A tryptophan in a loop, with a proline just before it and an aspartate and an arginine close behind, is the most distinctive residue of this site on RecO, a DNA repair protein from Pseudomonadota. We follow a 94-residue minibinder through successive replacements, comparing each candidate with the current lead, which at first is the starting design. All structures and binding outcomes here are computed predictions, with no affinity measurements behind them.

Target sequence: MEWTDEGIVLGVRRHGESSAIVELLTRAHGRHLGLVRGGAGSRMRPLLQPGNSVSAVWRARLDEHLGTYAVEGLKLRAATLLASSHGVYGVTHLASIARLLPERDPHEEIFGLLEHSLDDFDDIGSAAVHVIHFELAMLAELGFGLALDNCAVTGETTDLIYVSPKSGGAVSRGAGEPWRDRLLRLPPFLRHGETATELTDQDLQDGFRLTGLFLLRHVLEPRGQVHSDARAGFINALTRQQARAAIPAP

Starting binder: MSEEYEKELKKFYKAAKKIAKLAEKLSDEEIEKIISSMDEEMSRIVVYIIKSYKEGKLENFVKLLMLIFDAEEIYEYFIELEELLKKMIEIVNK

This is the structural model for those sequences.
């Protein structure tokens, strides 16, 4: 049994004296573990860091076996990602969310979204937008997609500024105004057909509140889980950056 | 929409329309008196039932209620509103 694919390293851990078990999110073969002989060594360790893209050849006697990886670096992002706290927390959190996918089940759109997110993760504001989009995409992939394209009340497709915390359906400004205190805010960067607007601090916080509610309720709680410490760490890093930016320069 | 959603929507719409028609039998002052005895959520519901019925948008308002409240909560609010309005109508007609 053999295949060749590209993958993003989600995690790595030592196995025996010189080997590592590597977890990849692959483009066409899903989330897939394999043994890298010599993976704990100095040549391989820089390649096998979370967030790096690798080319991997997987080999096994039977497809249910762990198998072995032969890897080559494709894009080494780890040094840049690990240089910031939001990078460390962000990649750890995105990996934890990707682990919600069944092993060896292809999810090519999720792979592409993770790749795109990690390629644009230096700025904490951009990174936050990517994390929120990844969380929404994972909700949809797991069968709990939010209905954000039209108003659940009127059917209109414009001015969708609220989300029902009960149903995950969008609600227009006019229809939702009487009970705005009971609705979640749909930030502009998540609105269908919205033209570019300036991204605000509140937009990002509202995005995490929105995705966090549904991810916890529909995906995590049924599995006996809570939001990851890395998610909290990322949001805390974001909040600290927002507070520092609010202090006027001398 | 599911068949169960459509059946529930029709059921609540009929109940809301009945409440609106009962409210039409009362003056604005009499409605204000009932509202003053209600909690905030009930008063908001009856005010918007009356408003949305006059505007021909009652079904949209019922859809909004279904997005905010559980079916049992809506049912309980509607039963209590109907009883309060009927009681006021009896008082006014004496």
């Amino acid at each position: 049994m053999e295949w060749t694919d590209e993958g993003i390293v989600l995690g790595v851990r030592r196995h025996g004296e010189s080997s590592a078990i590597v977890e990849l999110l692959t483009r066409a073969h899903g989330r897939h573990l394999g043994l890298v002989r010599g993976g704990a060594g100095s040549r391989m360790r820089p390649l096998l860091q979370p967030g790096n893209s690798v080319s991997a050849v997987w080999r096994a006697r039977l497809d249910e076996h762990l198998g072995t990886y032969a890897v080559e670096g494709l894009k080494l992002r780890a040094a840049t990602l690990l240089a910031s706290s939001h990078g460390v927390y962000g990649v750890t959190h995105l990996a934890s969310i990707a682990r919600l996918l069944p092993e060896r089940d292809p999810h090519e759109e999720i792979f592409g979204l993770l790749e795109h997110s990690l390629d644009d993760f230096d700025d904490i504001g951009s990174a936050a937008v990517h994390v929120i989009h990844f969380e929404l995409a994972m909700l949809a992939e797991l069968g709990f997609g939010l209905a954000l394209d039209n108003c659940a009340v009127t059917g209109e497709t414009t001015d969708l500024i609220y989300v029902s915390p009960k149903s995950g359906g969008a609600v227009s400004r006019g229809a939702g105004e009487p009970w705005r205190d009971r609705l979640l805010r749909l930030p502009p960067f998540l609105r269908h057909g919205e033209t570019a607007t300036e991204l605000t601090d509140q937009d990002l916080q509202d995005g995490f509140r929105l995705t966090g509610l549904f991810l916890l309720r529909h995906v995590l709680e049924p599995r006996g889980q809570v939001h990851s410490d890395a998610r909290a760490g990322f949001i805390n890093a974001l909040t600290r950056q927002q507070a520092r930016a609010a202090i006027p320069a001398p | 929409m599911s068949e169960e959603y459509e059946k529930e929507l029709k059921k609540f719409y009929k109940a809301a329309k009945k409440i609106a028609k009962l409210a039409e039998k009362l003056s604005d002052e009499e409605i204000e008196k009932i509202i003053s005895s209600m909690d905030e959520e009930m008063s908001r519901i009856v005010v918007y039932i009356i408003k949305s019925y006059k505007e021909g948008k009652l079904e949209n308002f019922v859809k909004l209620l279904m997005l905010i409240f559980d079916a049992e909560e809506i049912y309980e609010y509607f039963i209590e509103l109907e009883e309060l309005l009927k009681k006021m109508i009896e008082i006014v007609n004496k």

The target's tryptophan is W179, and its neighbors are P178, D181 and R182. The site also includes A152 and V153 in one loop, S164 in a strand and K166 in another loop. The binder meets this surface mainly with helix 3 (E41, R44, I45 and Y48) and helix 4 (N60 to I68).

## Candidate 1: L67->F

The L67->F variant is predicted to bind far less strongly than the current lead. In helix 4, L67 rests against the target's A152 and S164, and its backbone forms a hydrogen bond to S164. With phenylalanine, no reliable bound arrangement emerges, so there are no new contacts to examine. A rigid ring may be too bulky for the space that leucine fills. We keep L67.

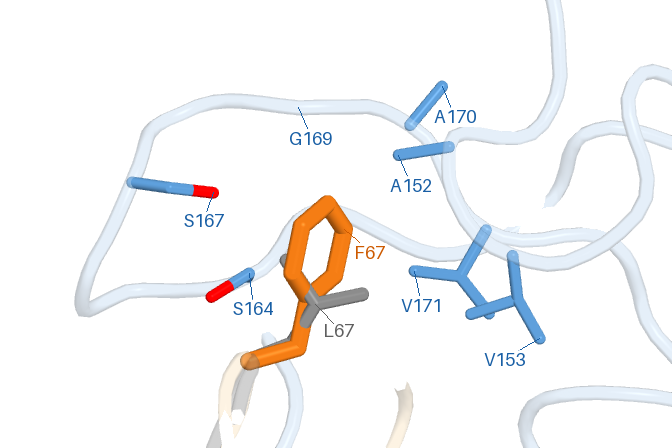
L67->F near the target's A152, V153 and S164, with the old side chain in gray, the new one in orange and target residues in blue. Dashes in these pictures mark polar contacts in a single prediction; the text follows the consensus of the predictions, so the two can differ.

## Candidate 2: E41->D

It seems from the prediction that the E41->D variant binds about as strongly as the current lead. E41, in helix 3, forms a salt bridge with the target's R182. Aspartate is one carbon shorter, yet it keeps that bridge and adds a hydrogen bond to the target's W179. The addition brings no evident benefit, so E41 stays.

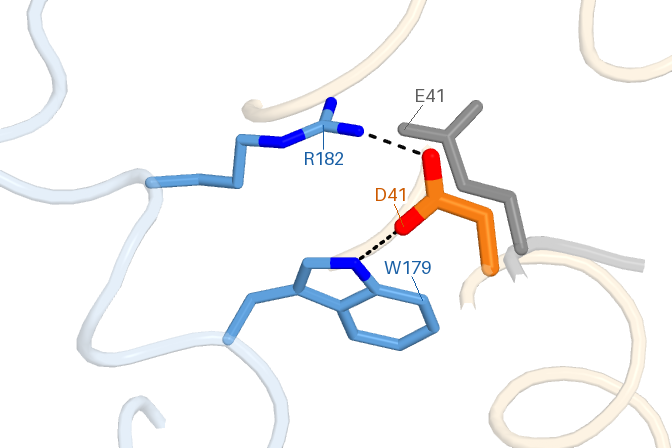
E41->D with the target's W179 and R182.

## Candidate 3: R44->Y

With R44->Y in place, predicted binding is much weaker than for the current lead. Consider what this helix 3 arginine does on the target: it lies against W179, donates a hydrogen bond to the backbone of P178 and pairs with the negative charge of D181. Tyrosine retains only the packing on W179.

Elsewhere, the binder's E73 gains a salt bridge to the target's R182 and some packing shifts, but this apparently cannot make up for arginine's polar interactions. The replacement is dropped.

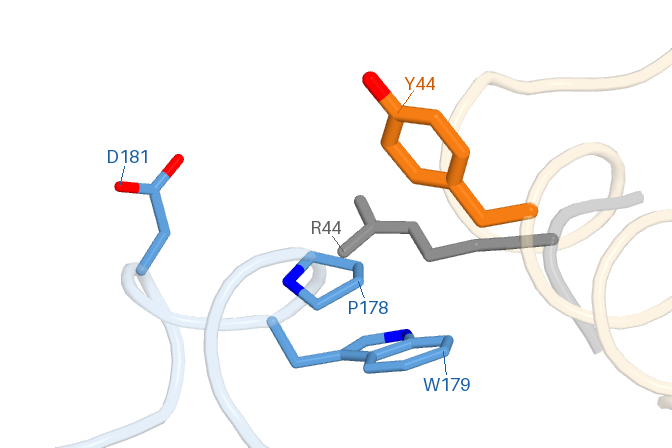
R44->Y with the target's P178, W179 and D181.

## Candidate 4: I68->W

Binding by the I68->W variant is predicted to trail far behind that of the current lead. I68, in helix 4, packs against the target's W179 and R182. Tryptophan keeps these partners, reaches P165 and K166 as well, and makes a backbone hydrogen bond to K166.

Now look at the neighbors. The binder's M66 and F69 lose their backbone hydrogen bonds to the target's K166, and L67 loses its bond to S164. Like charges also come together, with the binder's E40 near the target's D181 and R44 near R182. The large ring likely pushes the interface out of register, so a residue can touch more while the whole binder fits less well. I68 remains.

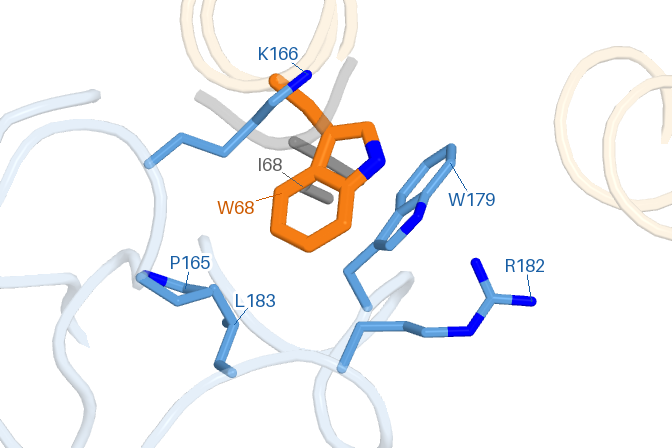
I68->W among the target's P165, K166, W179, R182 and L183.

## Candidate 5: R44->D

The R44->D variant is expected to bind much less strongly than the current lead. Aspartate still touches the target's W179, but the hydrogen bond to P178 and the salt bridge to D181 disappear. As with tyrosine, that loss is the likely cause, and a negative charge near D181 may add to the cost. We retain R44.

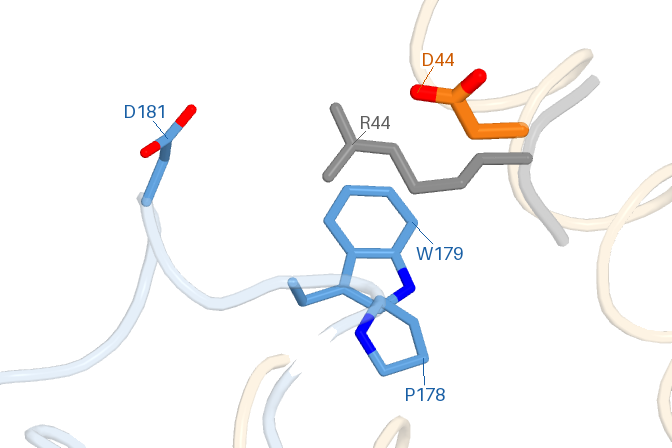
R44->D beside the target's P178, W179 and D181.

## Candidate 6: E41->A

In the model, the E41->A variant seems to bind about as strongly as the current lead. Alanine gives up the salt bridge to the target's R182 and only grazes that residue and W179. Compare this with position 44: salt bridges need not be equally valuable, and this one appears dispensable. The lead is unchanged.

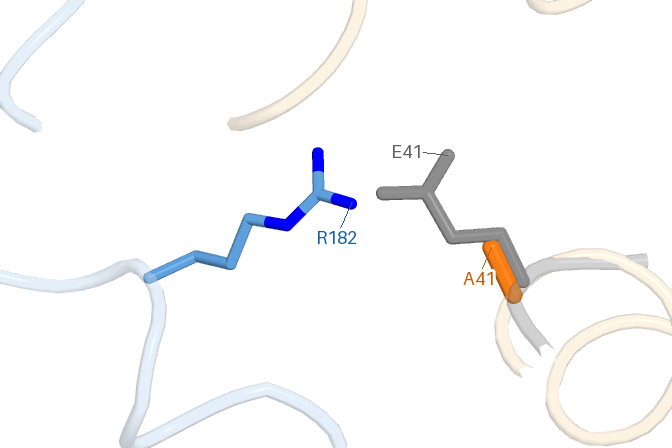
E41->A next to the target's R182.

## Candidate 7: M66->L

With M66->L in place, computed binding is about the same as for the current lead. This helix 4 position meets the target's K166 through a backbone hydrogen bond, which leucine preserves. Since the contact belongs to the main chain, exchanging one helix-friendly side chain for another plausibly changes little. M66 stays.

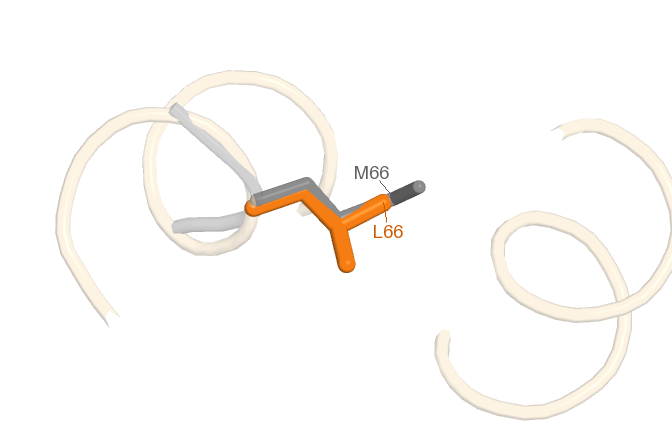
M66->L, with no target residue close enough to be drawn.

## Candidate 8: Y48->H

Binding by the Y48->H variant is predicted to surpass that of the current lead. Y48, in helix 3, rests on the target's P178. Histidine keeps that contact, and also packs against W179 and forms a hydrogen bond with it. In helix 4, K63 gains a hydrogen bond to the backbone of the target's V153, and L64 comes into contact with W179.

The smaller polar ring may let the binder settle more snugly around the proline and tryptophan. This candidate becomes the current lead, and H48 is carried forward.

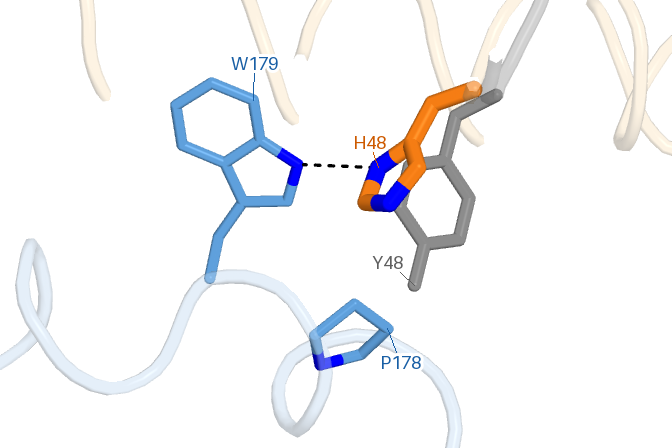
Y48->H with the target's P178 and W179.

## Candidate 9: I68->L

The I68->L variant is predicted to bind less strongly than the current lead. In the lead, I68 touches the target's W179, R182 and L183, and leucine touches the same residues. The binder's K63 loses its hydrogen bond to V153, but the contacts offer no clear explanation. Taken with the tryptophan result, this suggests that the spot is sensitive to side-chain shape, since leucine differs from isoleucine only in where it branches. We keep I68.

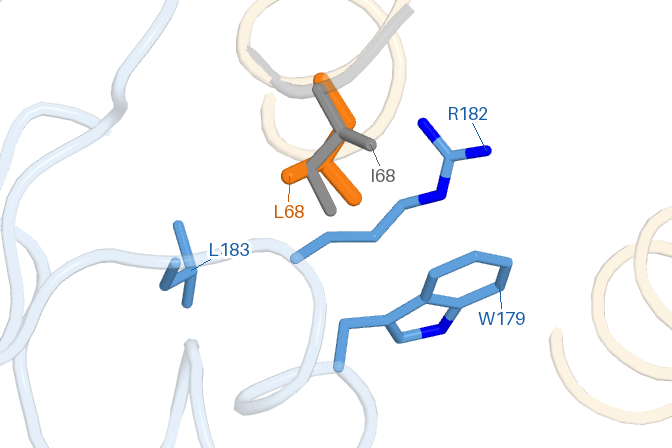
I68->L with the target's W179, R182 and L183.

## Candidate 10: F61->Y

It seems from the computed result that the F61->Y variant binds more strongly than the current lead. F61, in helix 4, packs against the target's W179. Tyrosine preserves this aromatic contact, extends it to P178 and adds a hydrogen bond to W179. The binder's L64 and L65 also pick up packing on P178 and W179, respectively, while K63 loses its hydrogen bond to V153.

Adding a hydroxyl plausibly supplies a polar link without sacrificing the fit of the ring. The current lead now carries Y48->H/F61->Y.

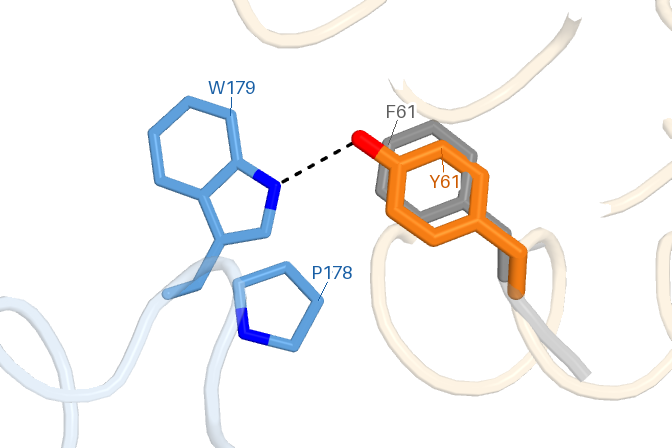
F61->Y with the target's P178 and W179.

## Candidate 11: R44->Q

With R44->Q in place, binding is expected to be weaker than for the current lead. Glutamine is polar, but shorter than arginine and uncharged. It stays against the target's W179 while losing the links to P178 and D181. Every replacement tried here removes those links together, so we cannot say which matters more. R44 is kept.

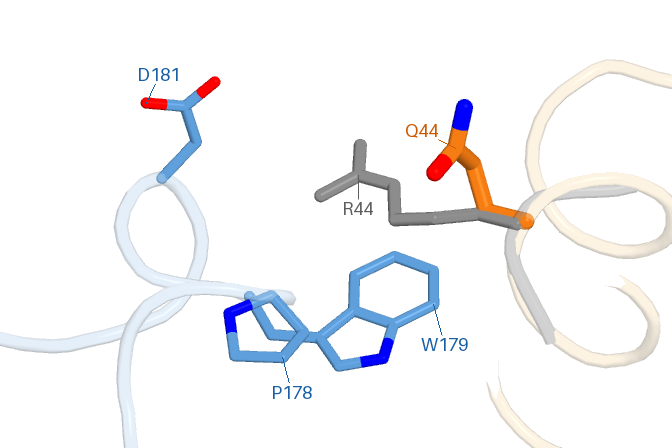
R44->Q near the target's P178, W179 and D181.

## Candidate 12: E41->P

Predicted binding by the E41->P variant resembles that of the current lead. In this lead, E41 packs against the target's W179 as well as bridging to R182. Proline keeps only the packing. Although proline often disrupts helices, it seems tolerated here, and the bridge again looks optional. The lead stands.

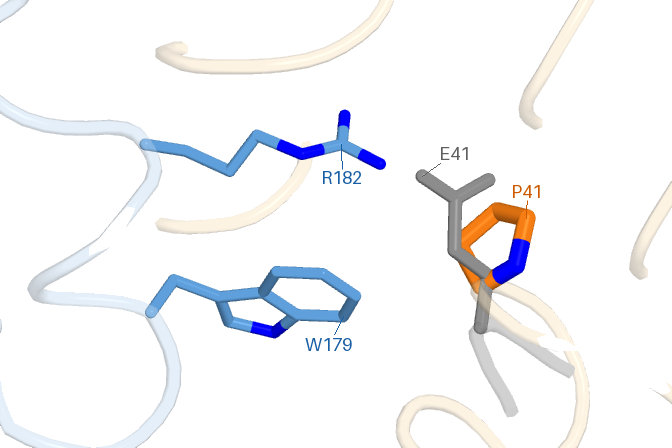
E41->P with the target's W179 and R182.

## Candidate 13: E41->D

The E41->D variant, now made on the Y48->H/F61->Y background, is expected to bind about as strongly as the current lead. Like glutamate, aspartate touches the target's W179 and pairs with R182, so the shorter side chain appears to do the same job. E41 is retained.

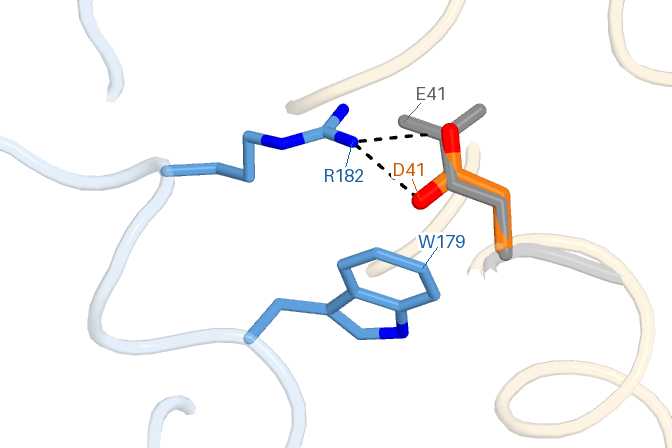
E41->D beside the target's W179 and R182.

## Candidate 14: N60->D

The N60->D variant seems, by prediction, to bind about as strongly as the current lead. N60, in helix 4, packs against the target's V153, and the similarly shaped aspartate does likewise. The new charge makes no salt bridge to the target, which may be why little changes. N60 stays.

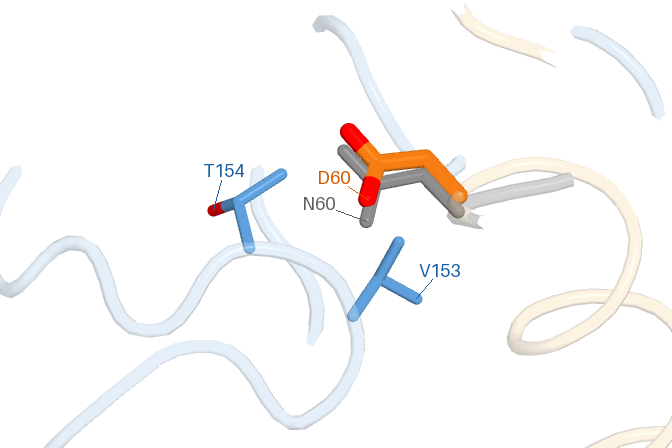
N60->D near the target's V153 and T154.

## The resulting design

The best design overall is Y48->H/F61->Y, which is predicted to bind far more strongly than the starting design, with a confidently modelled interface. In this model Y61 forms a hydrogen bond to the target's W179, while H48 only packs against P178. The bond first seen from histidine therefore may not be the source of its benefit.

Final binder: MSEEYEKELKKFYKAAKKIAKLAEKLSDEEIEKIISSMDEEMSRIVVHIIKSYKEGKLENYVKLLMLIFDAEEIYEYFIELEELLKKMIEIVNK

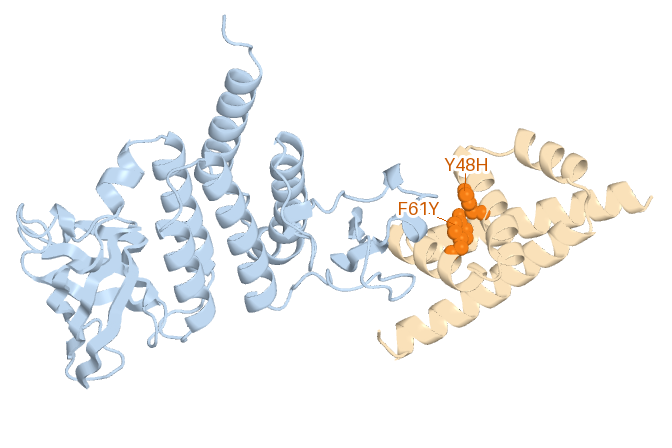
The whole final complex, with the target in pale blue, the binder in pale orange and the side chains that differ from the start as orange spheres.

## What this target wants

The predictions favor a binder that surrounds the target's P178 and W179 with well-fitted side chains. Histidine is preferred to tyrosine at binder position 48, and tyrosine to phenylalanine at 61. Position 44 favors arginine, which can lie along W179 while reaching the P178 backbone and D181. The binder's I45, L64 and L65 add nonpolar packing, though they were never varied.

At the end of helix 4, the models favor leucine at 67 and isoleucine at 68, with the backbone of residues 66, 67 and 69 placed to bond to the target's K166 and S164. Positions 41, 60 and 66 tolerate the replacements tried, without a predicted gain. The changes to avoid, by these predictions, are bulky aromatic rings at 67 or 68, leucine at 68, and giving up the arginine at 44.